The target was a PepSY-like domain-containing protein from Chitinophagaceae.

Target sequence: MKKIIIGLCLLSATTMMYAKDLKTRYTPEKNVPMSVKERFHRDYPDASAIHWKYNDGRWDASFRKMDGNIEMTSCYDAKGHHIDSRVPIAGTAVPDKVMHRLNEKYAGRYAHRYTKIERPMKRDLYQVKVKEQGAYRNLYLDKRGHERDYASR

Starting minibinder: GKELRFKQDDGDFIVVDDETGKIAVEFVPPDDPDEVVEVYQFNVPPPEAHRERLKELAGNQTPENKEEIDRLFDEMYDAYPDAWEEAKAEKEAQ

Predicted structure:
């Protein structure tokens, strides 16, 4: 880690991209199944600043969408099937019933950062961190404000 | 025609019309009498080769067969990902 960071002090924007990869302990792109990479680039042809993580049979691509400056994550299984995408959204894009539920049950006890979880052929979910009994946890609500179980990875 | 109903996690369903092969996704509300089942209709048919197998699997939805059922729907989604986004957009516009 230190040796990689030292190299960054002497380098261009391209070198900063390499240093970013080294600082985050990425899964090297060469280890990502071709089916996953092909599907990801079909889904997000303009993605930049891409880094991969592997977790228990699943590959997560974290990346920035061109023009939007939005960092998001898209998750795939080993065969390249899309598991979910996790998209940061503004509070104004959160459904009213979700905000109502948060303010009804968690007023003053939730982070004002919202993530939309999109899944193939499944309900969209809205992820918010809430504080319960002194500890934070992820709360997942559908668009009507009903809590759902979801194992975020 | 009959409907082939494939139970998903959360109590939702993927439904295939046995006569036409048309697919819909049904979001079943929790216990709330003021809410209705939301139906998201695909505008594309599934691959014809899948229809007879789905009919067999609909009558035998064991844990052993769940992986095959999931694979068939994954293949359909992968072939037509825009159809799901279009179905969502159309539903949201209602």
């Amino acid at each position: 880690m230190k040796k990689i960071i030292i190299g960054l002090c002497l380098l261009s924007a391209t070198t900063m991209m390499y240093a970013k990869d080294l600082k985050t302990r990425y899964t090297p792109e060469k280890n990502v199944p071709m089916s996953v990479k092909e599907r990801f680039h079909r889904d997000y042809p303009d993605a930049s600043a891409i880094h991969w993580k592997y977790n228990d049979g699943r590959w997560d691509a974290s990346f920035r969408k061109m023009d939007g400056n939005i960092e998001m994550t898209s998750c795939y299984d080993a065969k390249g099937h899309h598991i979910d995408s996790r998209v940061p959204i503004a509070g104004t894009a959160v459904p009213d019933k979700v905000m109502h539920r948060l303010n009804e049950k968690y007023a003053g006890r939730y982070a004002h950062r919202y993530t939309k979880i999109e899944r193939p052929m499944k309900r969209d979910l809205y992820q918010v961190k809430v504080k319960e009994q002194g500890a934070y946890r992820n709360l997942y609500l559908d668009k009507r404000g009903h809590e759902r179980d979801y194992a975020s990875r | 025609g009959k409907e082939l109903r494939f139970k998903q996690d959360d109590g939702d369903f993927i439904v295939v019309d046995d006569e036409t092969g048309k697919i819909a996704v049904e979001f079943v509300p929790p216990d709330d009498p003021d809410e209705v089942v939301e139906v998201y209709q695909f505008n594309v048919p599934p691959p014809e080769a899948h229809r007879e197998r789905l009919k067999e699997l609909a009558g035998n939805q064991t844990p052993e067969n769940k992986e095959e059922i999931d694979r068939l729907f994954d293949e359909m989604y992968d072939a037509y990902p825009d159809a799901w986004e279009e179905a969502k957009a159309e539903k949201e516009a209602q």

All structures and outcomes here were predicted by a model, and none was tested experimentally.

The first candidate carried the binder replacements D12P and E92R, at residues that had formed salt bridges with target R123 and K143, respectively. It scored far below the starting design. The model could not place it reliably, perhaps because both charge pairs were removed and proline tends to disrupt strands.

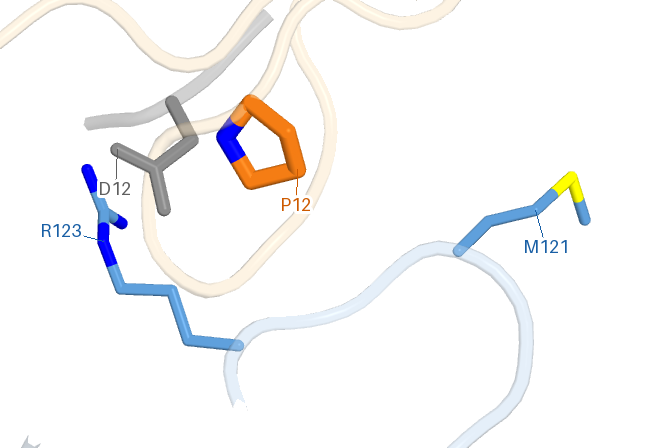
D12P near target M121 and R123, with the old side chain gray, the new one orange and target residues blue. In every panel, a dashed line is a polar contact in that particular model; only those that persist from model to model count as bonds in the text.

V28L, P29F and E35D altered a binder loop. V28's backbone had hydrogen-bonded to target R123, P29 had grazed that arginine, and E35 had touched target R144 and H146. The candidate scored about level with the start and was not kept. L28 retained the backbone bond and F29 lay against target D142 and R144, while D35 had no lasting contact, so gain and loss may have cancelled.

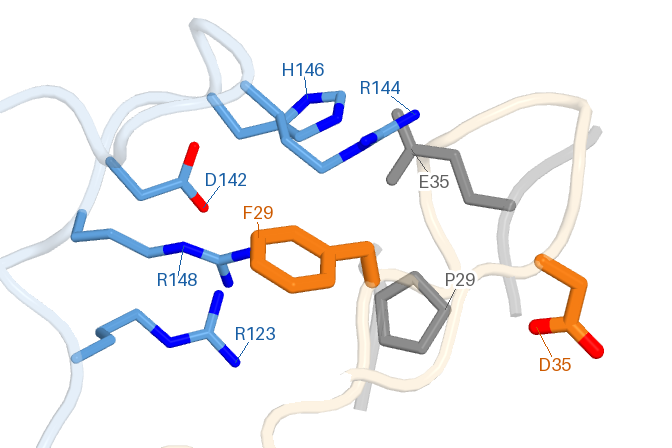
P29F and E35D with target R123, D142, R144 and H146.

Next came I14R, D32P and Y77H. I14 had rested on target M121, D32 had brushed target H146, and Y77, in the binder's second helix, had covered target P120 and M121. By the model, binding became far less likely. No dependable placement emerged; an arginine beside the nonpolar methionine was one plausible cause.

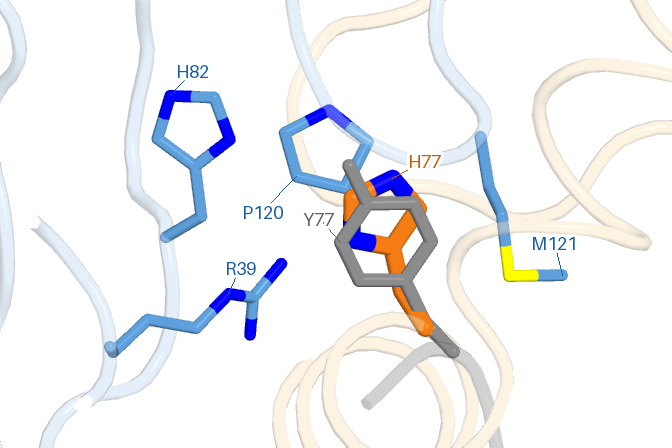
Y77H overlaid on the earlier design's pose, with target R39, H82, P120 and M121.

E38Q and K88E changed two salt-bridging residues: E38 had paired with target K143 and R144, and K88 with target D124. This candidate fell far below the start. Its position was uncertain, possibly because one attraction was neutralized and the other turned into repulsion.

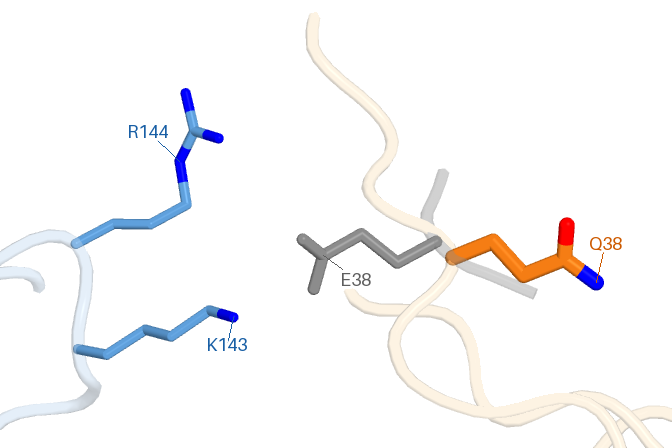
E38Q beside target K143 and R144.

V25E and F73Y both lay near target M121, which V25 had pressed against from the third strand and F73 had only skimmed. The model judged the candidate much less likely to bind. It found no convincing arrangement, and burying more polar groups around the methionine may have been costly.

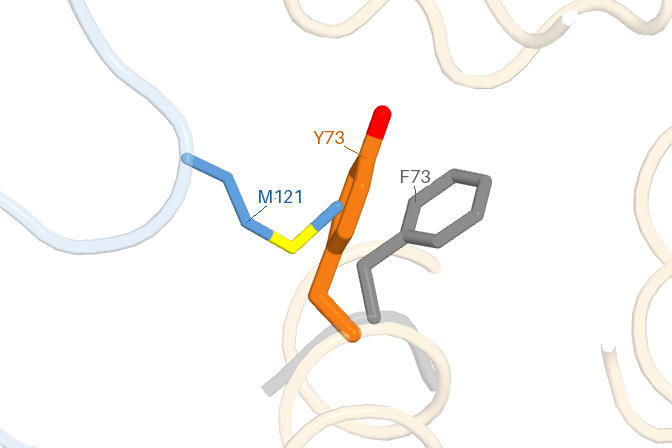
F73Y overlaid on the earlier design's pose, with target M121.

Another candidate combined E38Y, F42M and D74Q. E38 had bridged to target K143 and R144, F42 had touched target M121, and D74 had sat against target H81, near the like charge of target D77. The outcome was essentially unchanged, and the start remained the best design so far. All three new side chains packed against the same partners, and hydrogen bonds appeared from binder V36's backbone to target R144 and from binder Y77 to target H82. These contacts may have offset the missing salt bridges.

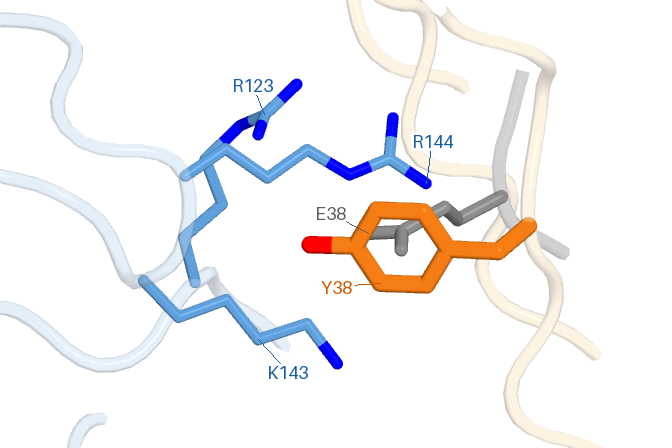
E38Y with target R123, K143 and R144.

E35A, Y40N and Y77L followed. E35 had contacted target R144 and H146, Y40 had hydrogen-bonded to target K143, and Y77 had lain over target P120 and M121. The result scored far below the start. It could not be positioned reliably, perhaps because the shorter side chains no longer reached the target.

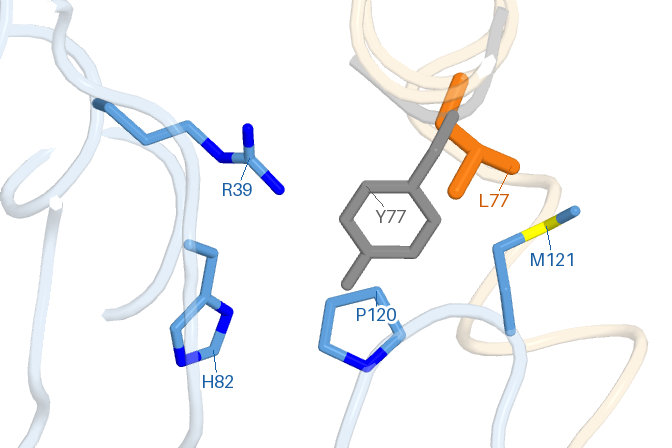
Y77L with target R39, H82, P120 and M121.

P30T and W84V replaced a loop proline resting on target H146 and a helix tryptophan that had covered target P120 and M121 while hydrogen-bonding to target R119's backbone. Binding was predicted to be much less likely. No trustworthy complex resulted, and valine, small and poorly suited to helices, was a plausible contributor.

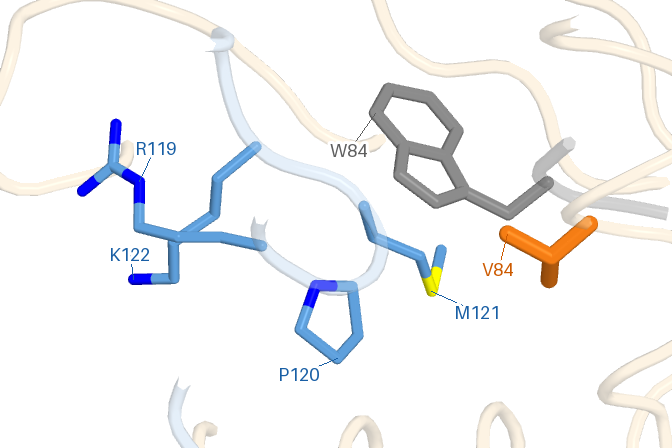
W84V with target R119, P120, M121 and K122.

D12S, E35A and F42Y changed the binder's contacts with target R123, the target R144 and H146 pair, and target M121, respectively. This candidate landed far below the start. The binder shifted: Y42 still met target M121, but S12 had no stable partner, A35 only grazed target R144, and V28 lost its backbone bond. A looser hold on target R123 may have mattered.

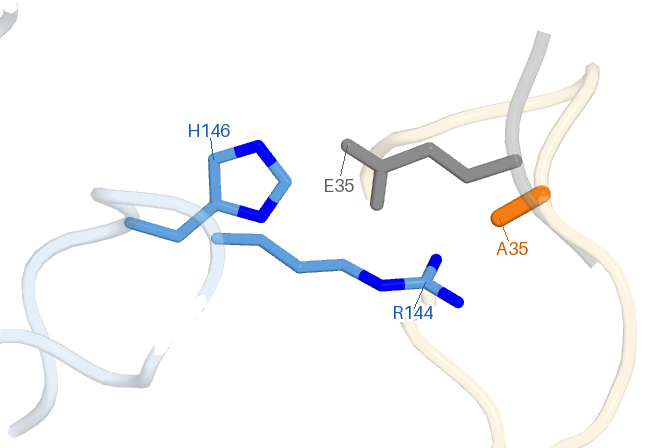
E35A beside target R144 and H146.

Q8K came with D78S. Q8, in the first strand, had brushed target K122, while D78 had formed a salt bridge with target R39 and hydrogen bonds with target R42 and H81. The model found binding far less likely. The placement was unreliable, and extra positive charge probably suited this basic surface poorly.

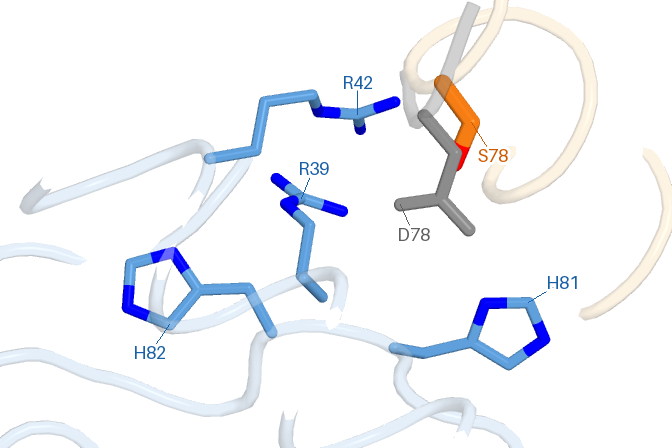
D78S overlaid on the earlier design's pose, with target R39, R42, H81 and H82.

V28N and W84L revisited the valine backbone-bonded to target R123 and the tryptophan over target P120 and M121. Together they scored far below the start. With no credible pose to inspect, the lost tryptophan ring was a suspect, though neither W84 replacement was tested alone.

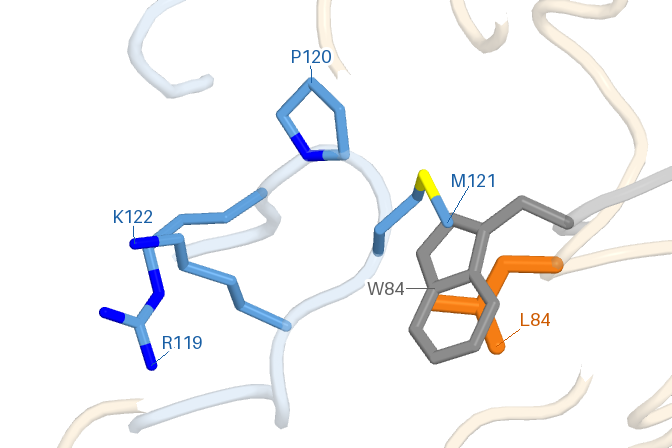
W84L with target R119, P120, M121 and K122.

E38R, D74M and D78F replaced three acids: E38 had faced target K143 and R144, D74 target H81, and D78 target R39, R42 and H81. By the model, this candidate was much less likely to bind. It had no well-defined position, plausibly because it complemented the target's positive charge less well.

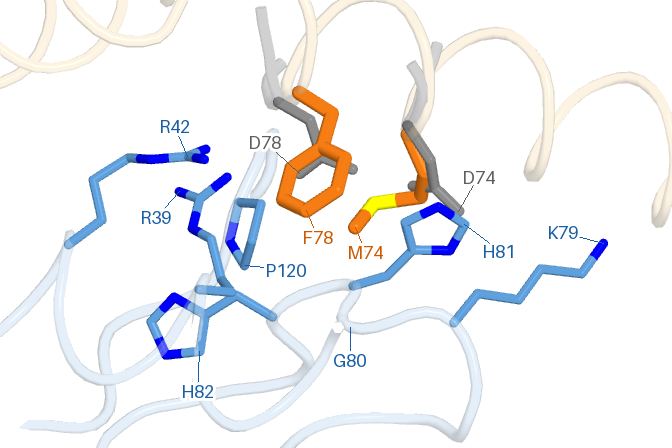
D78F and D74M with target R39, R42, K79 and H81.

Q8M and E38Q altered a light contact with target K122 and the salt bridges to target K143 and R144. The pair came in far below the start. The model could not settle on a placement. Since a candidate with Y38 had held level, glutamine may have lost the charge without supplying tyrosine's packing, though Q8M could also have been responsible.

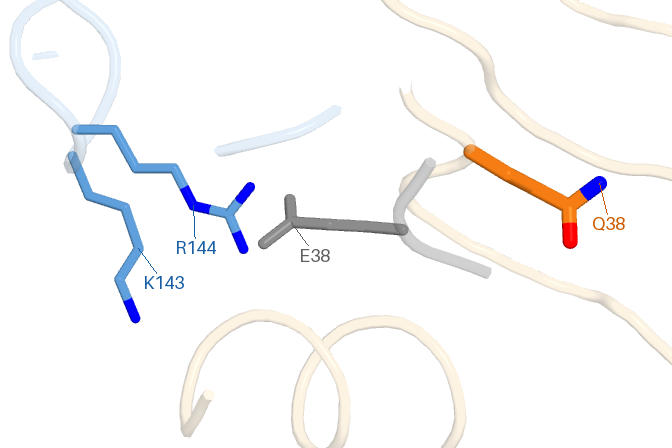
E38Q with target K143 and R144.

P45S, K66V and P81A involved residues with little target contact: P45, in a loop, and K66, in the second helix, had no stable partner, and P81 had grazed target R39. The candidate scored far above the start and became the best design so far. The replacements added no contacts themselves. Elsewhere, binder Q8 hydrogen-bonded to target M121's backbone, D10's backbone bonded to target R148, and D74 paired with target K79, while Y77 left target P120 and M121. Removing a helix proline may have let the interface resettle, but no replacement was isolated.

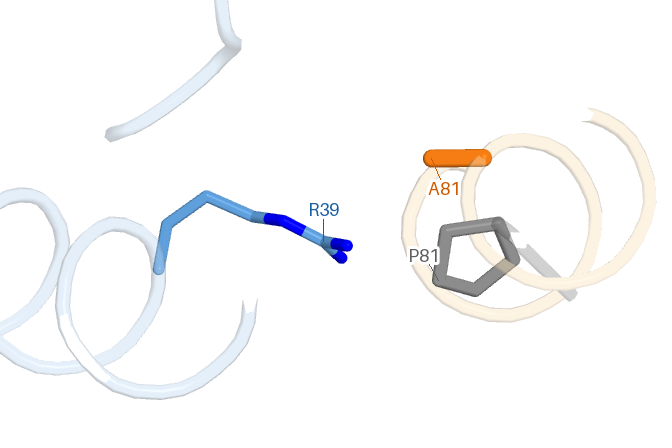
P81A beside target R39.

On that new background came F27L, Y77L and D78Y. F27 had lain against target K122 and R123, Y77 had engaged target R39, H81 and the H82 backbone, and D78 had paired with target R39. Predicted binding became far less likely. L27 retained only target R123 and L77 only target H81, and the recent Q8 and D10 hydrogen bonds disappeared. Y78's bonds to the backbone of target K79 and G80 apparently could not compensate.

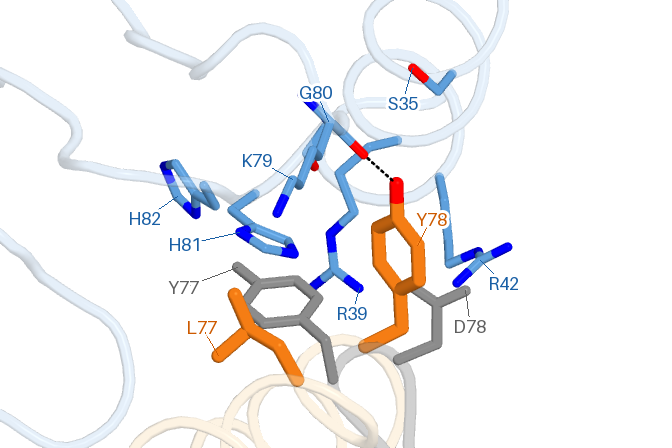
D78Y and Y77L with target R39, K79, G80, H81 and H82.

Q8D, F42Y and D78W changed Q8's hydrogen bond to target M121's backbone, F42's contact with that methionine, and D78's salt bridge to target R39. This candidate scored far below the best design so far. Y42 kept its partner, D8 merely skimmed target K122, and W78 rested on target R39, G80 and H81. Added bulk seemed a poor substitute for the lost polar interactions.

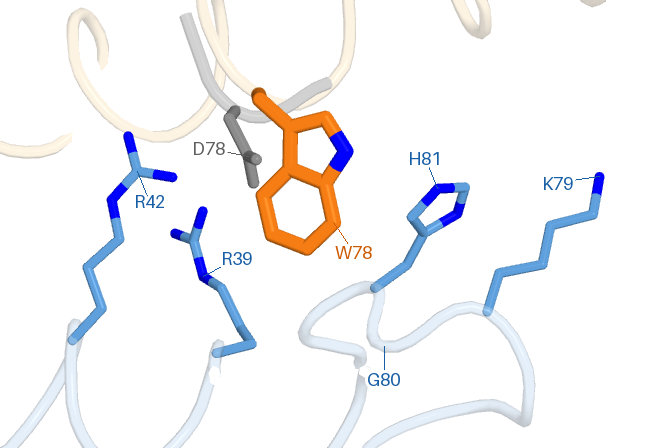
D78W with target R39, R42, G80 and H81.

P46V and E85N replaced a loop residue and a helix residue, neither in lasting contact with the target. The model rated this candidate more likely to bind than the best design so far, and it was kept. N85 hydrogen-bonded to target D43, where glutamate might have been repelled, while V46 still had no partner. The binder shifted, bringing Q8 and D10 against target K122 and pairing D32 with target R144, as E38 lost that arginine and E35 its bond to target H146. Either replacement could have driven the gain.

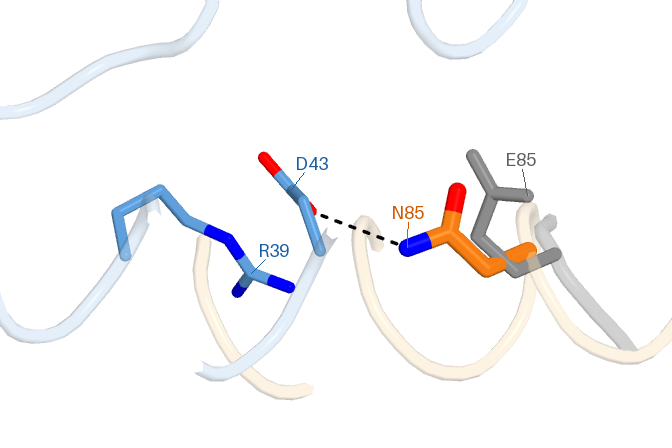
E85N with target R39 and D43.

The overall best design carried P45S, P46V, K66V, P81A and E85N, and scored far above the start with a confidently predicted interface.

Final sequence: GKELRFKQDDGDFIVVDDETGKIAVEFVPPDDPDEVVEVYQFNVSVPEAHRERLKELAGNQTPENVEEIDRLFDEMYDAYADAWNEAKAEKEAQ

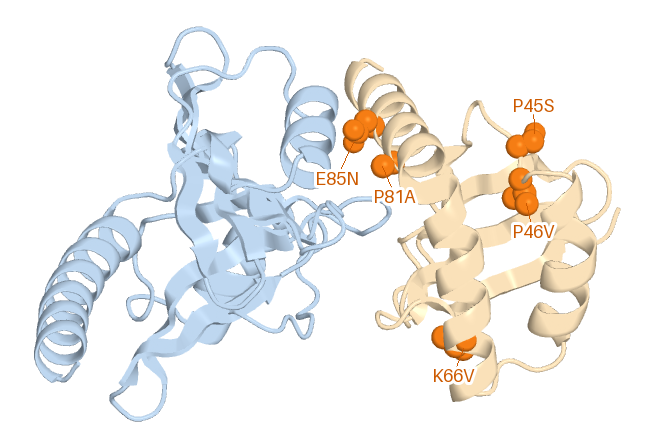
The final complex, with the target pale blue, the binder pale orange and side chains that differ from the start as orange spheres.

The predictions favored a binder that met this target's basic residues with acids: D9 for target K122, D12 and E35 for R123, D32 and E35 for R144, E38 for K143, D74 for K79, and D78 and D82 for R39. They also favored nonpolar and aromatic packing, with binder V25, F42, Y80 and W84 around target M121, F27 along target K122 and R123, and Y77 against target R39 and H81. Neutral amides at binder positions 8 and 85 supplied hydrogen bonds, and K88 paired with target D124.

Although replacements were always tested in groups, the predictions argued against shrinking binder Y77 or W84, removing the acid at D12 or D78, or placing charges against target M121. Both improving candidates instead left the main contact residues intact and changed peripheral positions, including prolines.